Biochemist: The target is the molybdopterin synthase sulfur carrier subunit from Sphingomonadales: MAIVDLVYFGHLREALGRDGERIDTPSHVLTIEDLLDWLAERGEPYHRLLADRGRVRAAVDRQHAGPDDSFFGAQEVALFPPPGAA

The starting binder is a nanobody, numbered sequentially along its chain: QVQLQESGGGLVQAGGSLRLSCAASGSISGIFDMDWDRQAPGKQRELVATISFLGNTYYADSVKGRFTISRDNAKNTVYLQMNSLKPEDTAVYYCNAIQLLPSRKVPEYWGQGTQVTVSS

A model of the two together, with the target as the first chain:
Amino acid sequence: MAIVDLVYFGHLREALGRDGERIDTPSHVLTIEDLLDWLAERGEPYHRLLADRGRVRAAVDRQHAGPDDSFFGAQEVALFPPPGAA
Amino acid sequence: QVQLQESGGGLVQAGGSLRLSCAASGSISGIFDMDWDRQAPGKQRELVATISFLGNTYYADSVKGRFTISRDNAKNTVYLQMNSLKPEDTAVYYCNAIQLLPSRKVPEYWGQGTQVTVSS
Repeated sequence: MAIVDLVYFGHLREALGRDGERIDTPSHVLTIEDLLDWLAERGEPYHRLLADRGRVRAAVDRQHAGPDDSFFGAQEVALFPPPGAA
Repeated sequence: QVQLQESGGGLVQAGGSLRLSCAASGSISGIFDMDWDRQAPGKQRELVATISFLGNTYYADSVKGRFTISRDNAKNTVYLQMNSLKPEDTAVYYCNAIQLLPSRKVPEYWGQGTQVTVSS
């Protein structure tokens, strides 16, 4: 189990209605892809915002992270839209 | 305000190489990612490569092993080294950048584009 701070940017912040949240993830949620899938299981609006990996980018402790990168042991994970999203 | 200027495009034969440059100027503190995108005639713009502020890199599958993105922090310039070029790499290449602001806004900036043409 791991406690990490999620922070939301851009339209993600606006649509979710929050700046971020402190989360305690299950032990099987280790990569950015796992995290996005786990968050999307909450339903809307998380599902429409986070289920498509091409519509969200992530940073782990202020470093860009791809979907296969681990966030294990991180203090912060930021979620933000990619450039050119309409 | 951030301004991006691309250069280095041109005409090259298949199998050849080119190096694109993207010089950043203005209020560049806080730039998080810089990307190269490309758009061929009649096609949607696609991501080619990304470099983060600290140097992590990511590539589209179509260019892995052939293209290399790099950064010279002293010159505020990002490069795209393109090797083993193919006619399907023909496109206008755009440099772009995003900032992640404390206000949680994500401003983005785009260059004007540079044409790359690969002949067979």

Where does it sit?

Structural biologist: It covers target strand residues including Phe9, Arg57 and Phe80, along with the loops around His64 and Pro83. These structures and outcomes are all computed, so each verdict comes from a predicted interface rather than an assay. Each variant is compared with the parent sequence, the best binder so far.

Biochemist: What happens with p.Phe32Leu/p.Tyr58Ile in the nanobody?

Structural biologist: The modelled interface deteriorates sharply. In the parent sequence, CDR1 Phe32 rests against target Ala59, Arg62, His64 and Phe80, while CDR2 Tyr58 meets target His64 and Gly66. The variant has no reliable placement. Smaller aliphatic side chains may fail to replace the broad ring surfaces, though either change could be responsible.

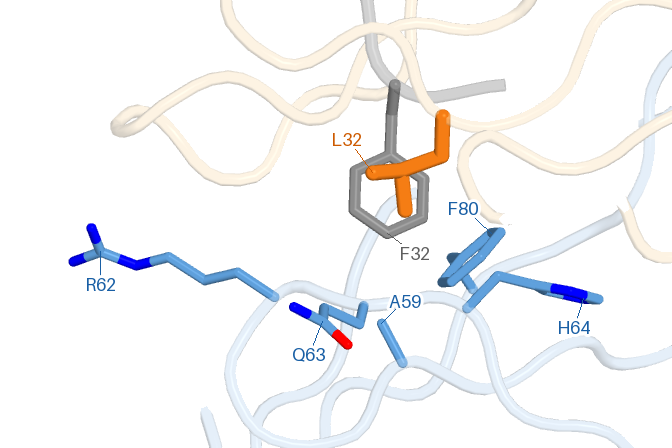
The binder change p.Phe32Leu is shown with the old side chain gray, the new one orange, and target Ala59, Arg62, Gln63, His64 and Phe80 blue. In every panel, a dashed line is a polar contact in that particular model; some don't hold up in repeat predictions, and the text doesn't count them.

Biochemist: And p.Asp33Asn/p.Leu101Ile?

Structural biologist: That is predicted to be strongly deleterious. Binder Asp33 forms a salt bridge with target Arg57 and a hydrogen bond with His64, whereas binder Leu101 only grazes target Phe9. The new contacts are uncertain, but losing the negative charge seems the likelier cause.

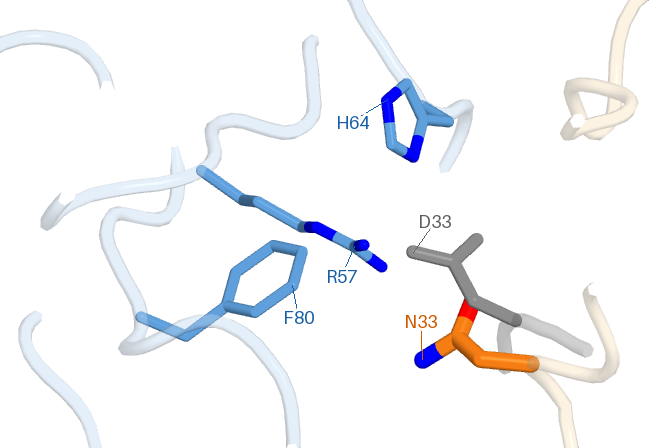
Overlaid on the earlier pose, p.Asp33Asn appears beside target Arg57, His64 and Phe80.

Biochemist: What about p.Ser52Ala/p.Leu54Ile, in CDR2?

Structural biologist: The modelled interface improves, and this becomes the parent sequence. Binder Ala52 lies against target His64, as serine does. Binder Ile54 keeps leucine's contact with target Gln63 and adds a backbone-to-backbone hydrogen bond with His64. Its beta-branched side chain may favor a suitable loop shape, but the two changes share the result.

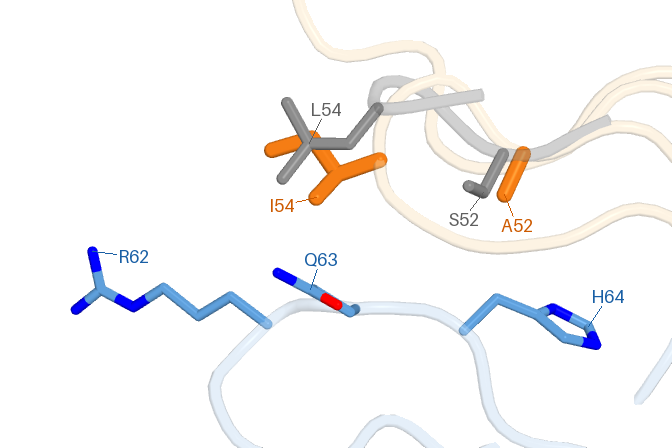
The changes p.Ser52Ala/p.Leu54Ile are shown with target Arg62, Gln63 and His64.

Biochemist: From there, how does p.Asp33Gln/p.Arg104Lys fare?

Structural biologist: It is predicted to be highly deleterious, leaving no dependable pose. Glutamine removes the charge facing target Arg57. In the parent sequence, CDR3 Arg104 lies along target Val7, Phe9 and Arg13 and hydrogen-bonds to the backbones of Gly10 and Asp19. Lysine stays positive but lacks the flat guanidinium group, so both changes may contribute.

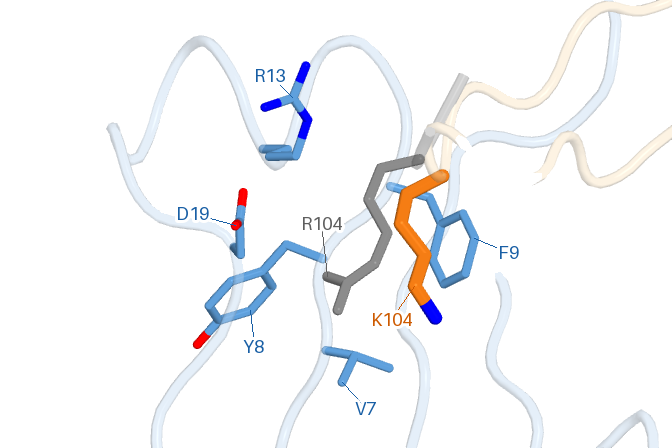
Placed on the earlier pose, p.Arg104Lys is drawn with target Val7, Tyr8, Phe9, Arg13 and Asp19.

Biochemist: What does p.Asp33Glu/p.Lys105Asp do?

Structural biologist: The modelled interface deteriorates greatly, and the binder's position becomes uncertain. Glutamate keeps the charge, but its extra carbon could misalign the bonds to target Arg57 and His64. Binder Lys105 only brushes target Phe9, although reversing its charge could also matter.

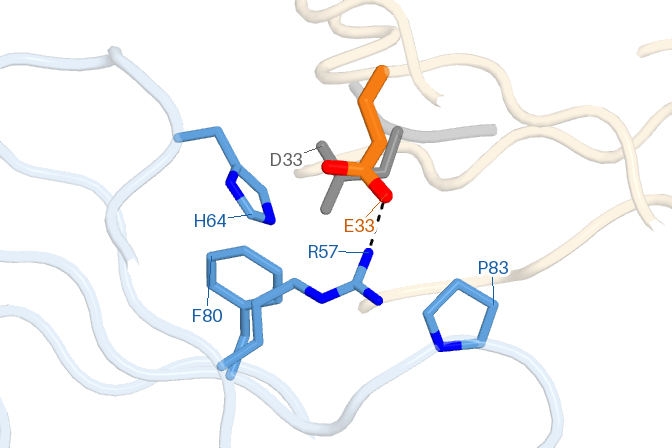
The change p.Asp33Glu appears with target Arg57, His64, Phe80 and Pro83.

Biochemist: And p.Ala52Ser/p.Ile54Gly?

Structural biologist: That is predicted to be about neutral, so the parent sequence keeps Ala52 and Ile54. Serine still touches target His64, while glycine loses the Gln63 packing and the His64 backbone bond and makes no consistent contact. The contacts don't explain why this costs so little, but it suggests that neither interaction is essential.

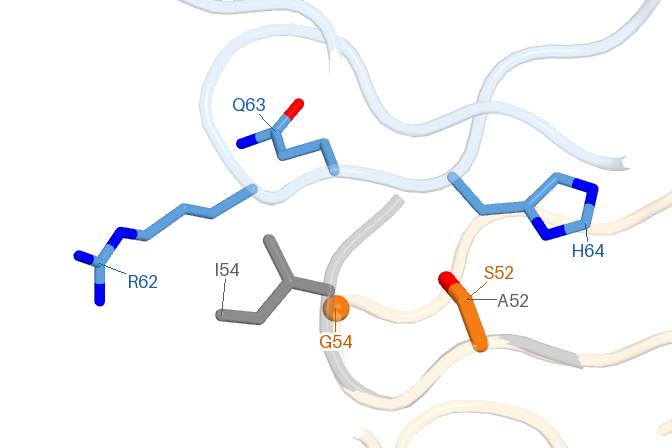
The changes p.Ala52Ser/p.Ile54Gly are drawn beside target Arg62, Gln63 and His64.

Biochemist: How about p.Phe32Leu/p.Asp33Leu?

Structural biologist: The pair is predicted to be severely deleterious, with no trustworthy placement. It removes both the ring lying against target His64 and Phe80 and the carboxylate paired with Arg57. Leucine can form neither a salt bridge nor a side-chain hydrogen bond, so it probably suits binder position 33 poorly.

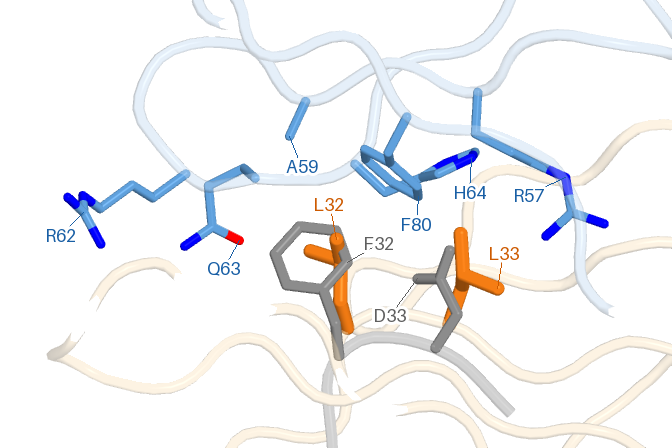
The changes p.Phe32Leu/p.Asp33Leu appear among target Arg57, Ala59, Arg62, Gln63, His64 and Phe80.

Biochemist: In CDR3, what comes of p.Asn96Asp/p.Leu100Pro?

Structural biologist: The modelled interface deteriorates steeply. In the parent sequence, Asn96 touches target Pro83, and Leu100 nestles against target Phe9 and Phe80; the variant's contacts are unresolved. Aspartate brings charge beside a nonpolar ring, while proline may distort the loop and reduce hydrophobic packing.

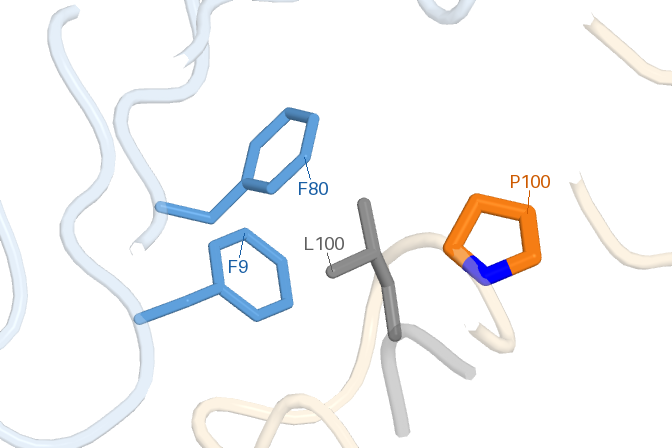
Superposed on the earlier pose, p.Leu100Pro is shown with target Phe9 and Phe80.

Biochemist: What about p.Ile54Asn/p.Ile98Leu?

Structural biologist: This is predicted to be beneficial, and both changes join Ala52 in the parent sequence. Binder Asn54 hydrogen-bonds to target Gln63, replacing isoleucine's packing there and its backbone bond to His64. Binder Leu98 meets target Phe80 and Pro83, just as isoleucine does. The gain could reflect a polar partner for the glutamine, a better-fitting hydrophobic shape, or both.

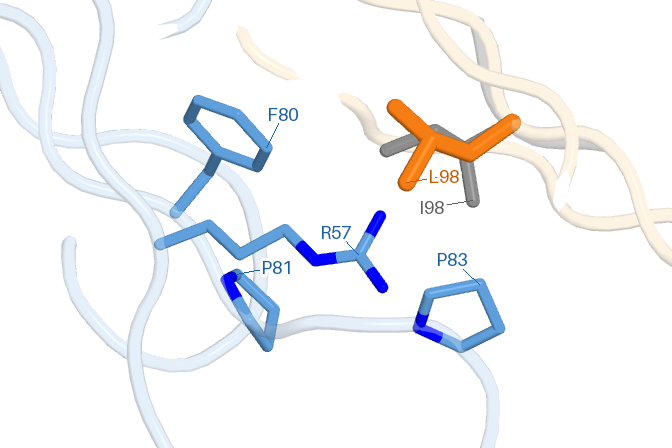
The change p.Ile98Leu is drawn with target Arg57, Phe80, Pro81 and Pro83.

Biochemist: On that background, what does p.Phe32Tyr/p.Leu98Tyr give?

Structural biologist: A large deterioration of the modelled interface, with no convincing pose. Binder Phe32 and Leu98 both touch target Phe80 in the parent sequence, with the phenylalanine also against target Ala59 and Arg62 through His64. An added hydroxyl and a bulkier ring may overcrowd this shared patch.

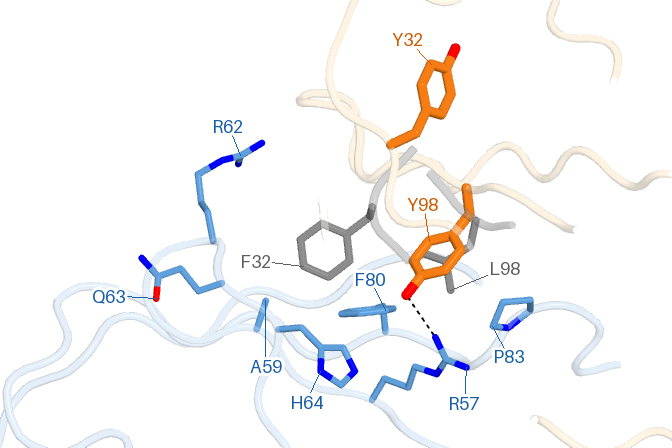
The changes p.Phe32Tyr/p.Leu98Tyr appear with target residues including Ala59, Arg62, His64, Phe80 and Pro83.

Biochemist: And p.Asn96Asp/p.Leu100Val?

Structural biologist: It is predicted to be strongly deleterious and cannot be placed reliably. Valine may be too short to span target Phe9 and Phe80 as leucine does. However, the aspartate introduced near target Pro83 is shared with the proline variant and could account for both results.

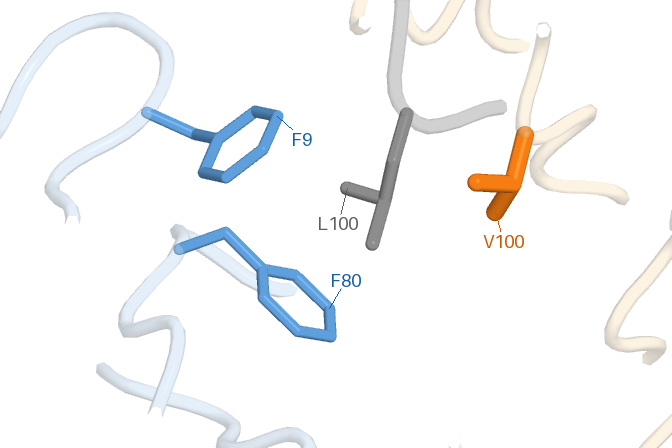
Laid over the earlier pose, p.Leu100Val appears beside target Phe9 and Phe80.

Biochemist: How does p.Asp33Glu/p.Leu100Phe compare?

Structural biologist: The modelled interface deteriorates badly. Phenylalanine might in principle stack with leucine's partners, target Phe9 and Phe80, but no credible pose supports that. The longer acid facing target Arg57 could also be enough to cause the loss.

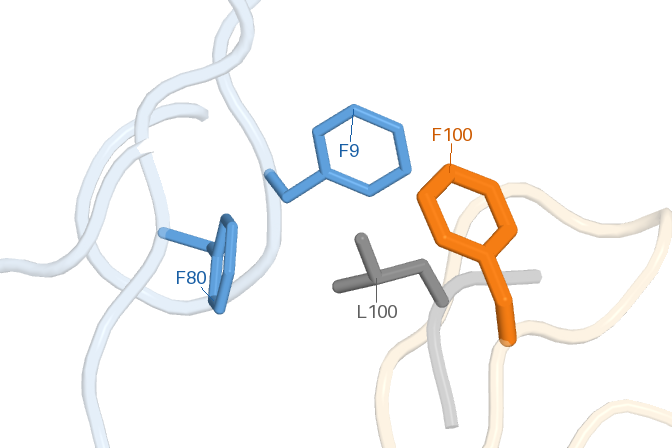
The change p.Leu100Phe is overlaid on the earlier pose with target Phe9 and Phe80.

Biochemist: What about p.Asp35Glu/p.Leu100Tyr?

Structural biologist: The prediction is strongly deleterious, with the new contacts undefined. Binder Asp35 supplies another salt bridge to target Arg57, and lengthening it may spoil that geometry. Tyrosine may also be too bulky for leucine's place against target Phe9 and Phe80.

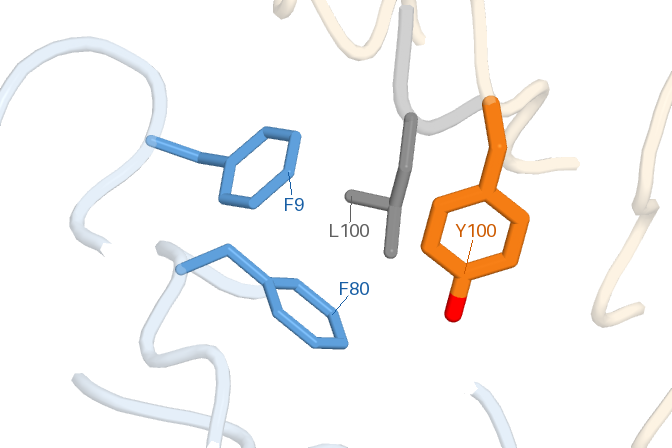
Set on the earlier pose, p.Leu100Tyr is drawn beside target Phe9 and Phe80.

Biochemist: And p.Leu98Asp/p.Leu100Phe?

Structural biologist: Here the modelled interface deteriorates drastically, leaving no clear pose. Aspartate would put a charge where leucine covers target Phe80 and Pro83, and shedding water there is probably costly. The larger ring near target Phe9 may add to the problem.

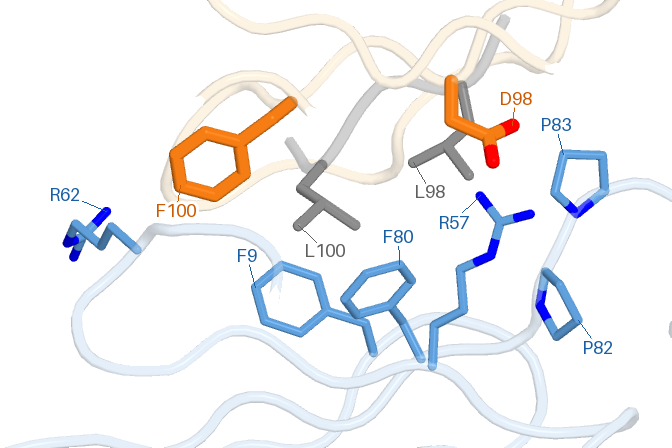
Overlaid on the earlier pose, p.Leu98Asp/p.Leu100Phe appears with target Phe9, Arg57, Arg62, Phe80, Pro82 and Pro83.

Biochemist: What happens with p.Tyr58His/p.Leu98Lys?

Structural biologist: That is predicted to be highly deleterious, and its placement is uncertain. Histidine offers target His64 a smaller ring than tyrosine does. Lysine brings positive charge to target Phe80 and Pro83, near Arg57. This patch plausibly disfavors either charge, though neither is tested alone.

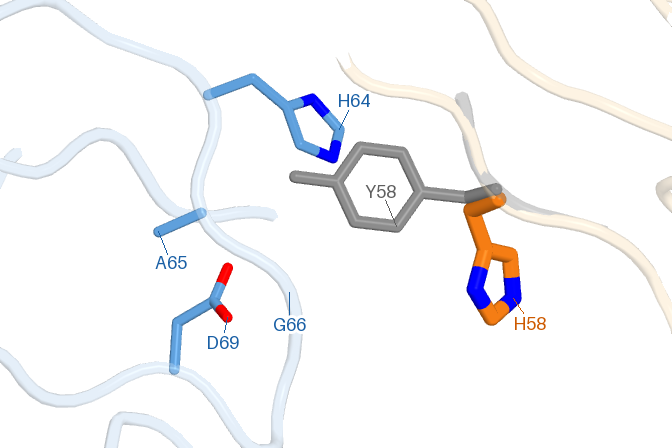
Superposed on the earlier pose, p.Tyr58His is shown with target His64, Ala65, Gly66 and Asp69.

Biochemist: How about p.Tyr58Arg/p.Lys105Arg?

Structural biologist: The modelled interface deteriorates sharply, without a dependable pose. Binder position 105 keeps its charge and hardly reaches target Phe9 in the parent sequence. Suspicion therefore falls more on swapping the aromatic ring against target His64 for a flexible, charged chain.

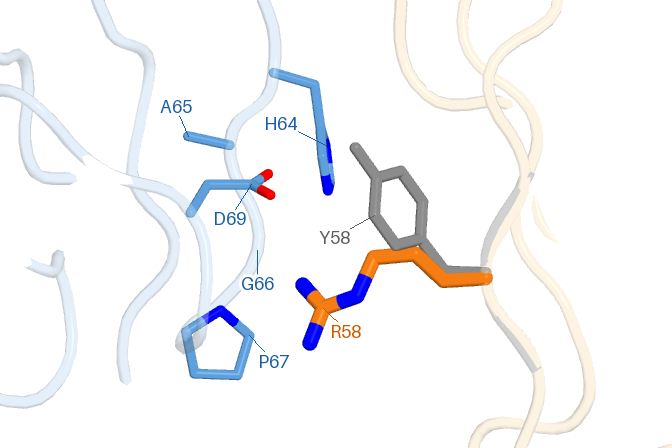
Placed on the earlier pose, p.Tyr58Arg appears with target His64, Ala65, Gly66, Pro67 and Asp69.

Biochemist: And p.Leu100Ile/p.Arg104Lys?

Structural biologist: Though chemically conservative, the pair is predicted to be severely deleterious, with no reliable placement. Isoleucine branches closer to the backbone than leucine and may fit target Phe9 and Phe80 less well. Lysine may not reproduce the packing and hydrogen bonds of binder Arg104, which in this parent sequence also reaches the backbone of target Tyr8.

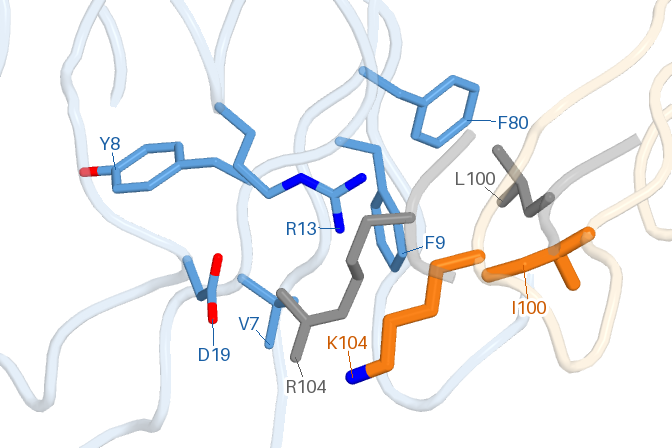
The changes p.Leu100Ile/p.Arg104Lys are drawn with target Val7, Tyr8, Phe9, Arg13, Asp19 and Phe80.

Biochemist: Which design comes out best overall?

Structural biologist: The one carrying p.Ser52Ala/p.Leu54Asn/p.Ile98Leu. Its modelled interface is far better than the starting one, although the prediction is only moderately confident.

Its sequence is: QVQLQESGGGLVQAGGSLRLSCAASGSISGIFDMDWDRQAPGKQRELVATIAFNGNTYYADSVKGRFTISRDNAKNTVYLQMNSLKPEDTAVYYCNALQLLPSRKVPEYWGQGTQVTVSS

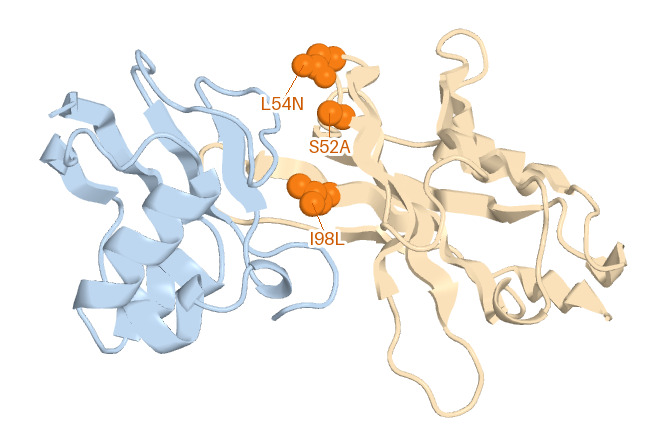
The whole final complex shows the target in pale blue and the binder in pale orange, with side chains that differ from the start as orange spheres.

Biochemist: So what does this target want from a binder?

Structural biologist: The predictions favor short acids at binder positions 33 and 35 to pair with target Arg57, and binder Phe32 and Tyr58 against the target's His64 loop. They favor leucines at binder positions 98 and 100 over the nonpolar surface of target Phe9, Phe80 and Pro83, with binder Arg104 bonding to the target backbone. Binder Asn96, Val106, Glu108 and Trp110 complete the cover around target Pro81 to Gly84, though the last three are never varied.

The room for adjustment appears to lie in CDR2, with a small residue at 52 and several options at 54, where asparagine can bond to target Gln63. The predictions argue against neutralizing or lengthening the binder's aspartates, replacing its Phe32, Tyr58 or Arg104, putting charge at 96 or 98, adding bulk at 98, or reshaping Leu100. Because every variant carries paired changes, each single-position preference remains an inference.